Biochemist: The target is the Bacillus iron-sulfur cluster repair di-iron protein: MKEMFTEQSIIGEIVTVFPKASDLLKTYKIDFCCGGNRPLGEALKERNLAAEEILEQLNYCISNLLIKQ

The starting binder is a nanobody, numbered sequentially along its chain: EVQLVESGGGLVRAGGSLRLSCAASLRTRNFLLQVLGWFRQDPGKEREFVAAISGFFGVTSYPDSVKGRFTISKDNARNAVYLQMNNLKPEDTAVYYCAVVRRLSGGGIRAAYWGQGTQVTVSS

Predicted complex (target, then binder):
């Protein structure tokens, strides 16, 4: 029914919904405070990071935390 | 190039334990960014998800059929994933596959890459 995160997801909103995502974003030097009002995919492209792998980490983890409800 | 090599399978009596190991060679992929796990398959049936662990966050998941009995773990230094199987039952008999796990657009979870498998047989 619901898609969790995509390349169009706003970085700041990802961290609001999934605070631990900030640890991953920091590791890959993605700004989520002052530069967080933009799509995740844009920041990943600037860093030459594979969006699919980053999204797999985020979506697998949030799904397992939420689906237990 | 992705290579997954399973080991540790065998024959064990009901109530017994086995520990499966998976050595992963992911080459151009970062092991920390992968979700790795185990699937199992009886002949003539669909693959059944057994366990997964995320590389970065270490989040694990299990279906109810194995929860409390099976434990997945990882060793990032060795690029390895393990499945500890306790209190084994005859219905756990299957070929067990180590896998890189992916979510599909539209939902669902599947194995994107998997090894040759290791047989686990649990006798009554």
């Amino acid at each position: 029914m619901k898609e969790m995160f995509t390349e169009q997801s706003i970085i700041g909103e990802i961290v609001t919904v999934f605070p631990k995502a900030s640890d991953l974003l920091k590791t890959y030097k993605i700004d989520f405070c002052c530069g967080g009002n933009r799509p995740l995919g844009e920041a990943l492209k600037e860093r030459n990071l594979a969006a699919e792998e980053i999204l797999e980490q985020l979506n697998y983890c949030i799904s397992n935390l939420l689906i237990k409800q | 190039e992705v290579q997954l090599v399973e080991s540790g399978g065998g024959l064990v009596r009901a109530g017994g334990s086995l520990r499966l190991s998976c050595a992963a060679s992911l080459r151009t992929r970062n092991f920390l960014l992968q979700v790795l796990g185990w699937f199992r398959q009886d002949p003539g049936k669909e693959r059944e998800f057994v366990a997964a662990i995320s590389g970065f966050f270490g989040v694990t998941s299990y279906p109810d059929s194995v929860k409390g009995r099976f434990t997945i773990s990882k060793d990032n230094a060795r690029n390895a994933v393990y499945l500890q199987m306790n209190n084994l039952k005859p219905e756990d008999t299957a070929v067990y596959y180590c896998a890189v796990v992916r979510r599909l657009s539209g939902g669902g979870i599947r194995a994107a890459y998997w090894g040759q498998g290791t047989q686990v047989t649990v006798s009554s």

Where do they meet?

Structural biologist: On a mostly helical surface. The binder's CDR1 lies against target Tyr28, Glu53 and Gln57, CDR2 covers Phe18, Leu24, Tyr60 and Cys61, and CDR3 reaches Glu56. All structures and binding outcomes here are computed estimates, not measurements.

Biochemist: With the start as the running best, do the binder mutations Gln34Ser and Thr60Asp tighten or loosen binding?

Structural biologist: They loosen it, by prediction, and leave no reliable pose. Gln34 in CDR1 hydrogen-bonds to target Glu53, which serine may be too short to reach. Thr60 in CDR2 only grazes target Tyr60 and Asn64. Either mutation could be responsible.

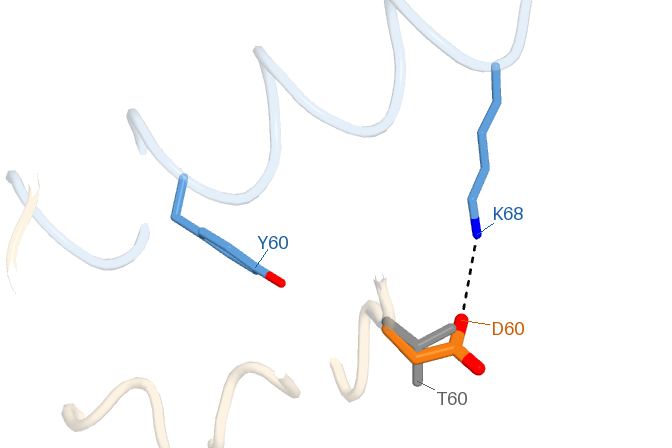
Thr60Asp near target Tyr60 and Lys68, with the old side chain gray, the new one orange and target residues blue. The close-ups each come from a single predicted structure, whose polar contacts are dashed; the text goes by what most predictions agree on, which may be fewer bonds.

Biochemist: What does Arg102Lys in CDR3 do to affinity?

Structural biologist: Predicted affinity holds steady. Arginine rests against target Glu56, while lysine hardly meets it but keeps the positive charge. The start remains the running best.

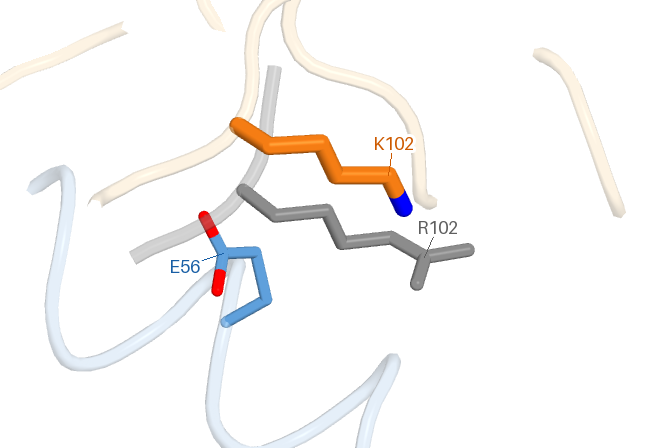
Arg102Lys beside target Glu56.

Biochemist: Is Phe57Tyr in CDR2 better, worse or equivalent?

Structural biologist: Equivalent in the model, so it is not kept. Both rings nestle among target Phe18, Lys20, Leu24, Gln57 and Cys61. Tyrosine adds a hydrogen bond to the Lys20 backbone, without evident benefit.

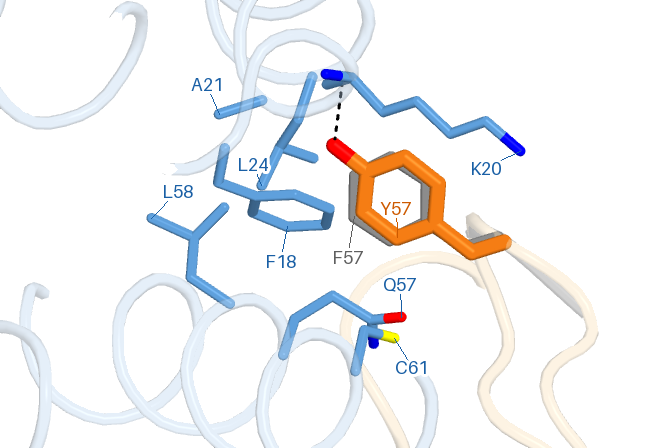
Phe57Tyr among target Phe18, Lys20, Leu24, Gln57 and Cys61.

Biochemist: Does Arg29Tyr in CDR1 bind more tightly?

Structural biologist: No, it is predicted to bind about as tightly, and Arg29 stays. A salt bridge to target Glu53 gives way to packing against it, suggesting that this charge pair is dispensable.

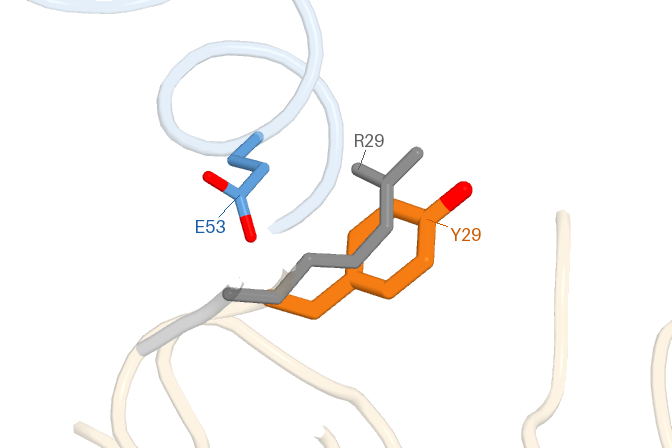
Arg29Tyr beside target Glu53.

Biochemist: Is binding tighter or looser with Gly106Lys in CDR3?

Structural biologist: Neither, as computed. The position makes no lasting target contact with either residue, and glycine stays.

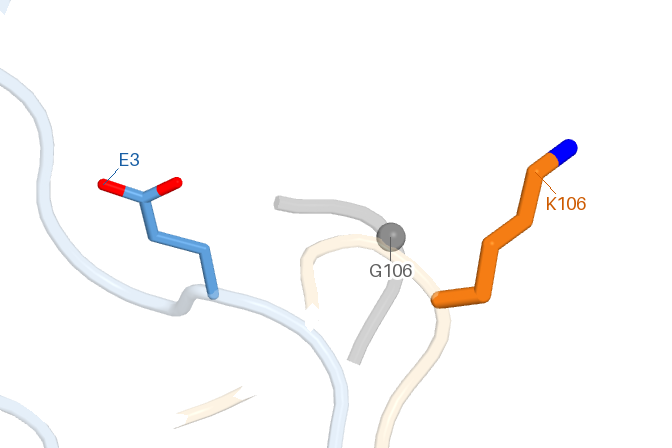
Gly106Lys with target Glu3.

Biochemist: How do Val35Leu and Ser105Arg affect affinity?

Structural biologist: They raise predicted affinity, giving a new running best. In CDR1, the longer leucine keeps valine's contact with target Tyr60 and also reaches Glu56. In CDR3, Arg105 brushes target Met1, where serine had no steady partner. Binder Arg103 gains a salt bridge to Glu3, while Ser61 loses its bond to Asn64 and Arg102 eases off Glu56. Fuller packing may explain the gain, but neither mutation is isolated.

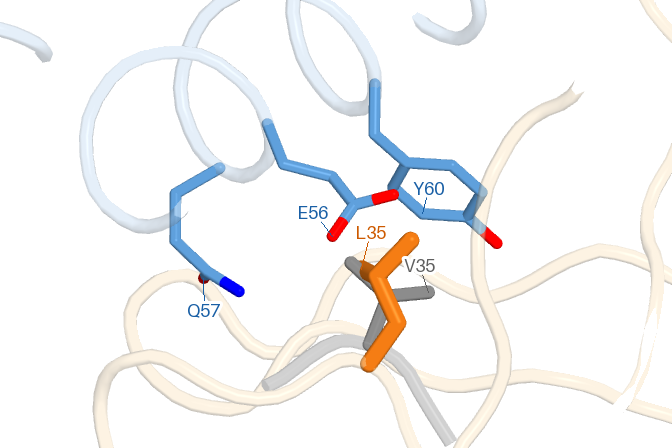
Val35Leu beside target Glu56, Gln57 and Tyr60.

Biochemist: How does Arg102Tyr compare with that running best?

Structural biologist: It is predicted to be far worse, with no dependable pose, and is dropped. Arg102 sits at the edge of target Glu52 and Glu56. Since lysine is tolerated, this acidic patch probably prefers a flexible cation to a bulky neutral ring.

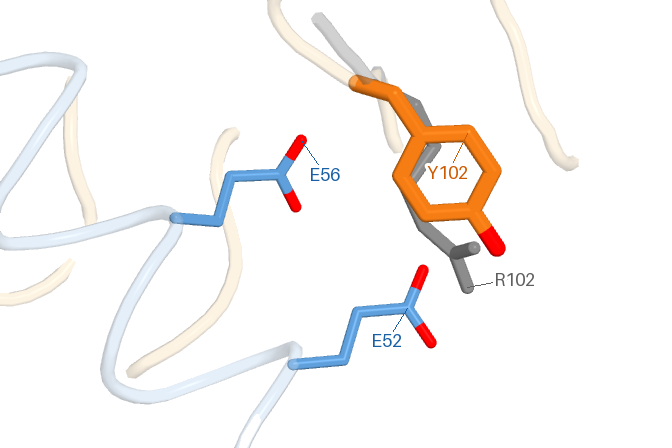
Arg102Tyr laid onto the earlier design's pose, near target Glu52 and Glu56.

Biochemist: Does Ser54Ile in CDR2 tighten binding?

Structural biologist: No, predicted binding is much weaker, so serine stays. It lies against target Tyr60, where branched isoleucine may not fit, though the variant's pose is too uncertain to tell.

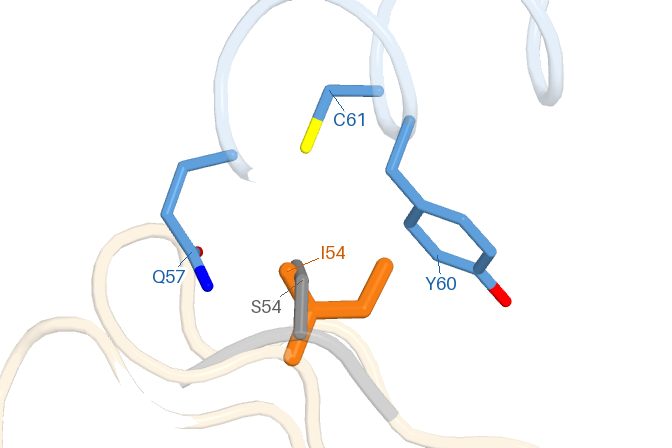
Ser54Ile near target Gln57, Tyr60 and Cys61.

Biochemist: Is Leu33Tyr in CDR1 tighter or looser?

Structural biologist: Looser in the prediction, and it is discarded. Leucine fits among target Tyr28, Glu53 and Ile54, its backbone bonding to Gln57. Tyrosine yields no convincing pose, perhaps because its ring overfills that space.

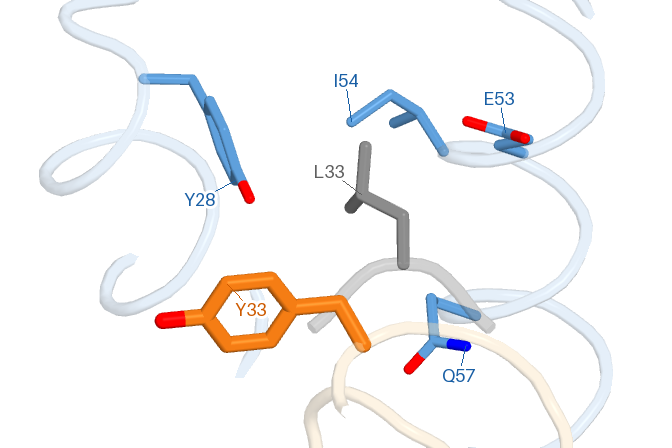
Leu33Tyr laid onto the earlier design's pose, among target Tyr28, Glu53, Ile54 and Gln57.

Biochemist: What do Val59Phe and Ser61Ala in CDR2 do?

Structural biologist: They sharply lower computed affinity and are not kept. Val59 sits against target Tyr60, Cys61 and Asn64, and Ser61 hydrogen-bonds to Tyr60. Added bulk or the missing hydroxyl could each matter, and no trustworthy pose emerges.

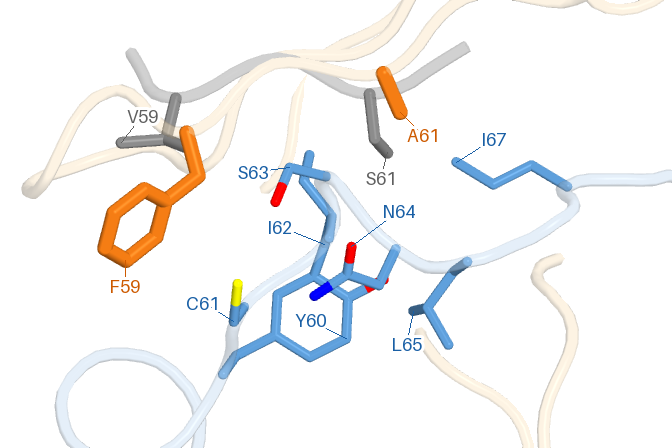
Val59Phe and Ser61Ala near target Tyr60, Cys61 and Asn64.

Biochemist: How would you rate Gly55Thr in CDR2?

Structural biologist: It is a better predicted binder and becomes the running best. Both residues merely skim target Gln57. Binder Phe56 gains packing on Gln57, while Leu33 loses its backbone bond there. Threonine may stiffen the loop, but the contacts give no clear explanation.

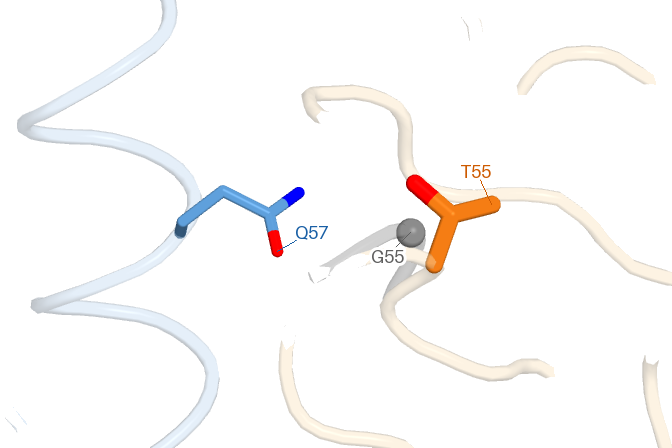
Gly55Thr beside target Gln57.

Biochemist: Do Phe56Arg and Ser61Asn bind more tightly?

Structural biologist: No, far less tightly by prediction, so both are dropped. Phe56 in CDR2 covers target Asp23, Leu24, Thr27 and Gln57, and arginine may replace that flat ring poorly. Asparagine could also disturb Ser61's bonding to Tyr60. The pose is unresolved, and the effects cannot be separated.

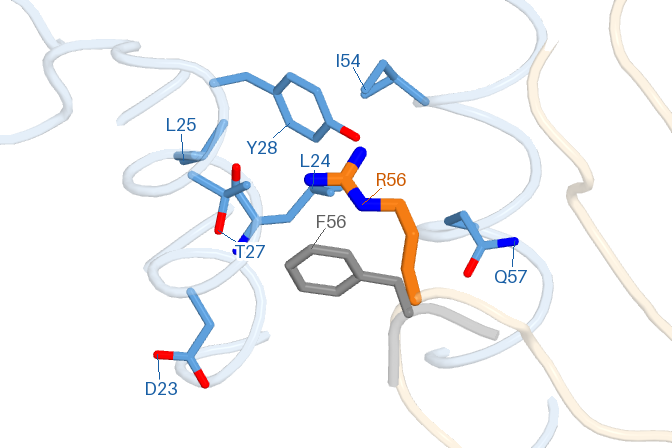
Phe56Arg laid onto the earlier design's pose, near target Asp23, Leu24, Thr27 and Gln57.

Biochemist: Does Leu32Asp in CDR1 strengthen or weaken binding?

Structural biologist: It strengthens modelled binding and is carried forward. Leucine grazes target Tyr28 and Gln57, aspartate only Tyr28, and binder Leu33 regains its backbone bond to Gln57. A polar residue at this fringe may help the loop settle.

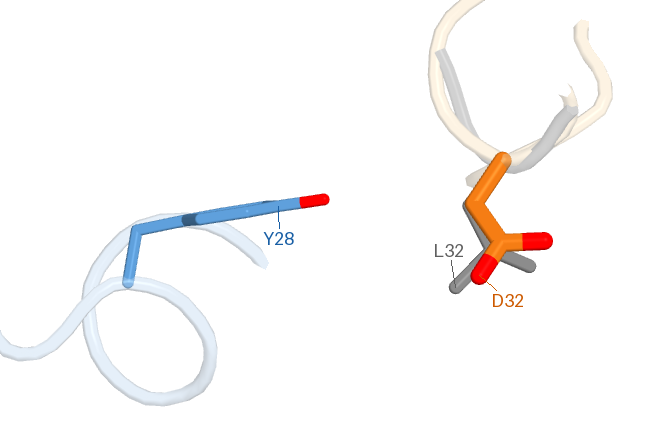
Leu32Asp beside target Tyr28.

Biochemist: What does Arg102Lys do on this background?

Structural biologist: Nothing meaningful to predicted affinity, so arginine stays. Lysine forms a salt bridge with target Glu52, which arginine only approaches, but exposed charge pairs often gain little over contact with water.

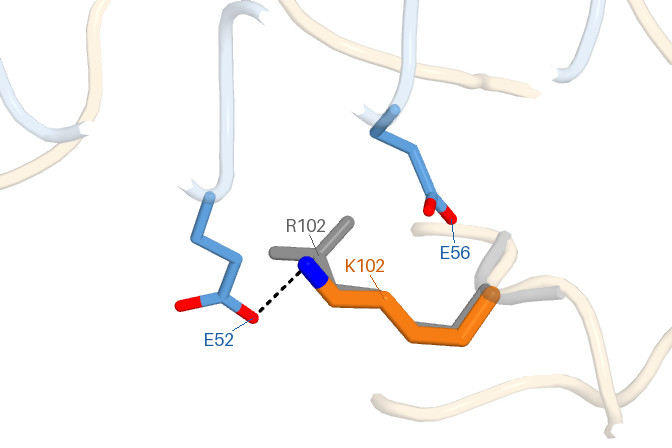
Arg102Lys near target Glu52 and Glu56.

Biochemist: Is Thr60Ser better, worse or equivalent?

Structural biologist: Equivalent, as computed, and threonine stays. Both lightly touch target Tyr60 and Asn64, and serine also brushes Lys68. The methyl group seems to matter little.

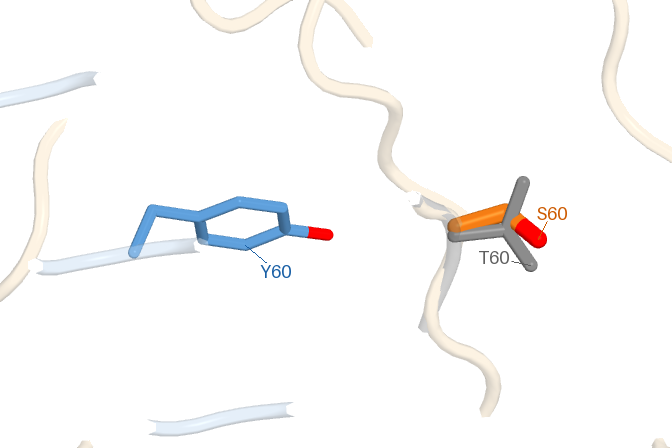
Thr60Ser beside target Tyr60.

Biochemist: Do Ser61Thr and Gly106Asp tighten binding?

Structural biologist: No, it is expected to stay about level, and neither is kept. Threonine's hydroxyl preserves a bond to target Tyr60 and adds one to Asn64, though the backbone bond to Tyr60 goes. Asp106 just reaches Met1, and binder Phe57 loses contact with Ala21.

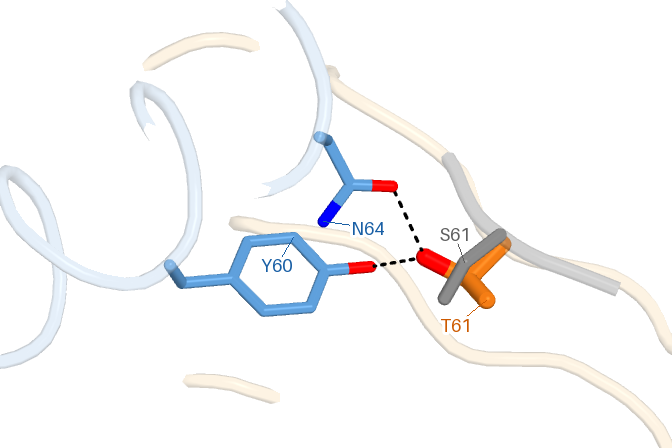
Ser61Thr beside target Tyr60 and Asn64.

Biochemist: Is binding tighter or looser with Arg102Lys and Ile109Leu?

Structural biologist: Tighter in the prediction, making a new running best. Lys102 again pairs with target Glu52, and Leu109 in CDR3 settles against Tyr60, which isoleucine scarcely reaches. Arg102Lys alone is neutral in the earlier step on this background, which points to leucine, possibly helped by lysine.

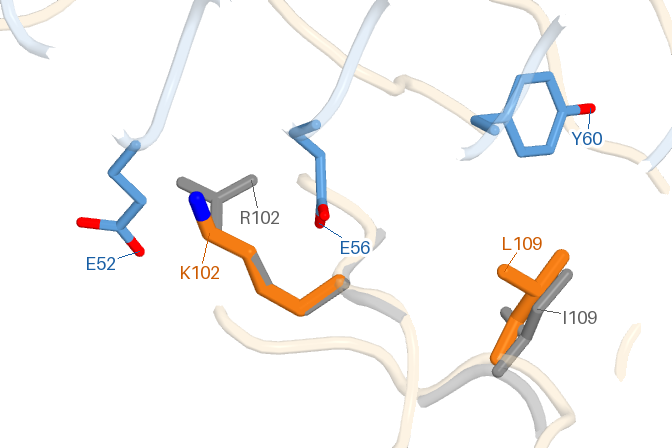
Arg102Lys and Ile109Leu with target Glu52, Glu56 and Tyr60.

Biochemist: Which design is best overall?

Structural biologist: That one, carrying Leu32Asp, Val35Leu, Gly55Thr, Arg102Lys, Ser105Arg and Ile109Leu. It is predicted to bind far better than the start, with a confidently modelled interface. Its sequence is: EVQLVESGGGLVRAGGSLRLSCAASLRTRNFDLQLLGWFRQDPGKEREFVAAISTFFGVTSYPDSVKGRFTISKDNARNAVYLQMNNLKPEDTAVYYCAVVKRLRGGGLRAAYWGQGTQVTVSS

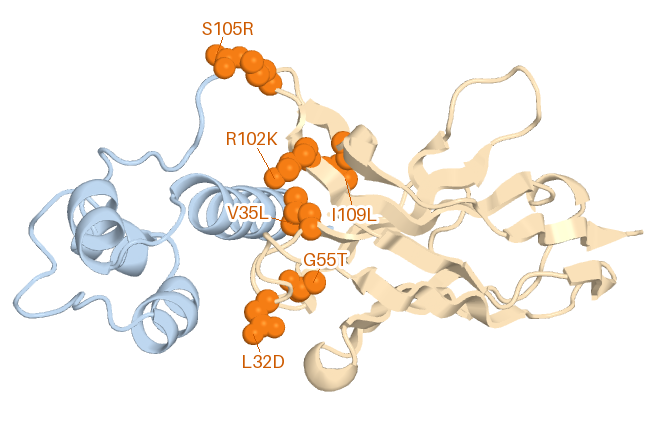
The final complex, with the target pale blue, the binder pale orange and side chains that differ from the start as orange spheres.

Biochemist: What does this target want from a binder?

Structural biologist: The predictions favor surrounding target Tyr60 with the binder's aliphatic Leu35, Val59 and Leu109 and small hydroxyl residues at 54 and 61. They favor aromatic rings at binder 56 and 57 over target Leu24, leucine at 33 against Tyr28 and Ile54, and hydrogen bonds from Gln34 and the loop backbones to Glu53 and Gln57. Flexible cations at binder 102 and 103 suit target Glu3, Glu52 and Glu56, while Asp32 and Thr55 appear to help indirectly.

They disfavor tyrosine at binder 33 or 102 and isoleucine at 54. Ser34, Arg56, Phe59, Asp60, and Ala61 or Asn61 also warrant caution, although each appears only in a paired mutation. An extra hydrogen bond or salt bridge alone need not improve predicted binding.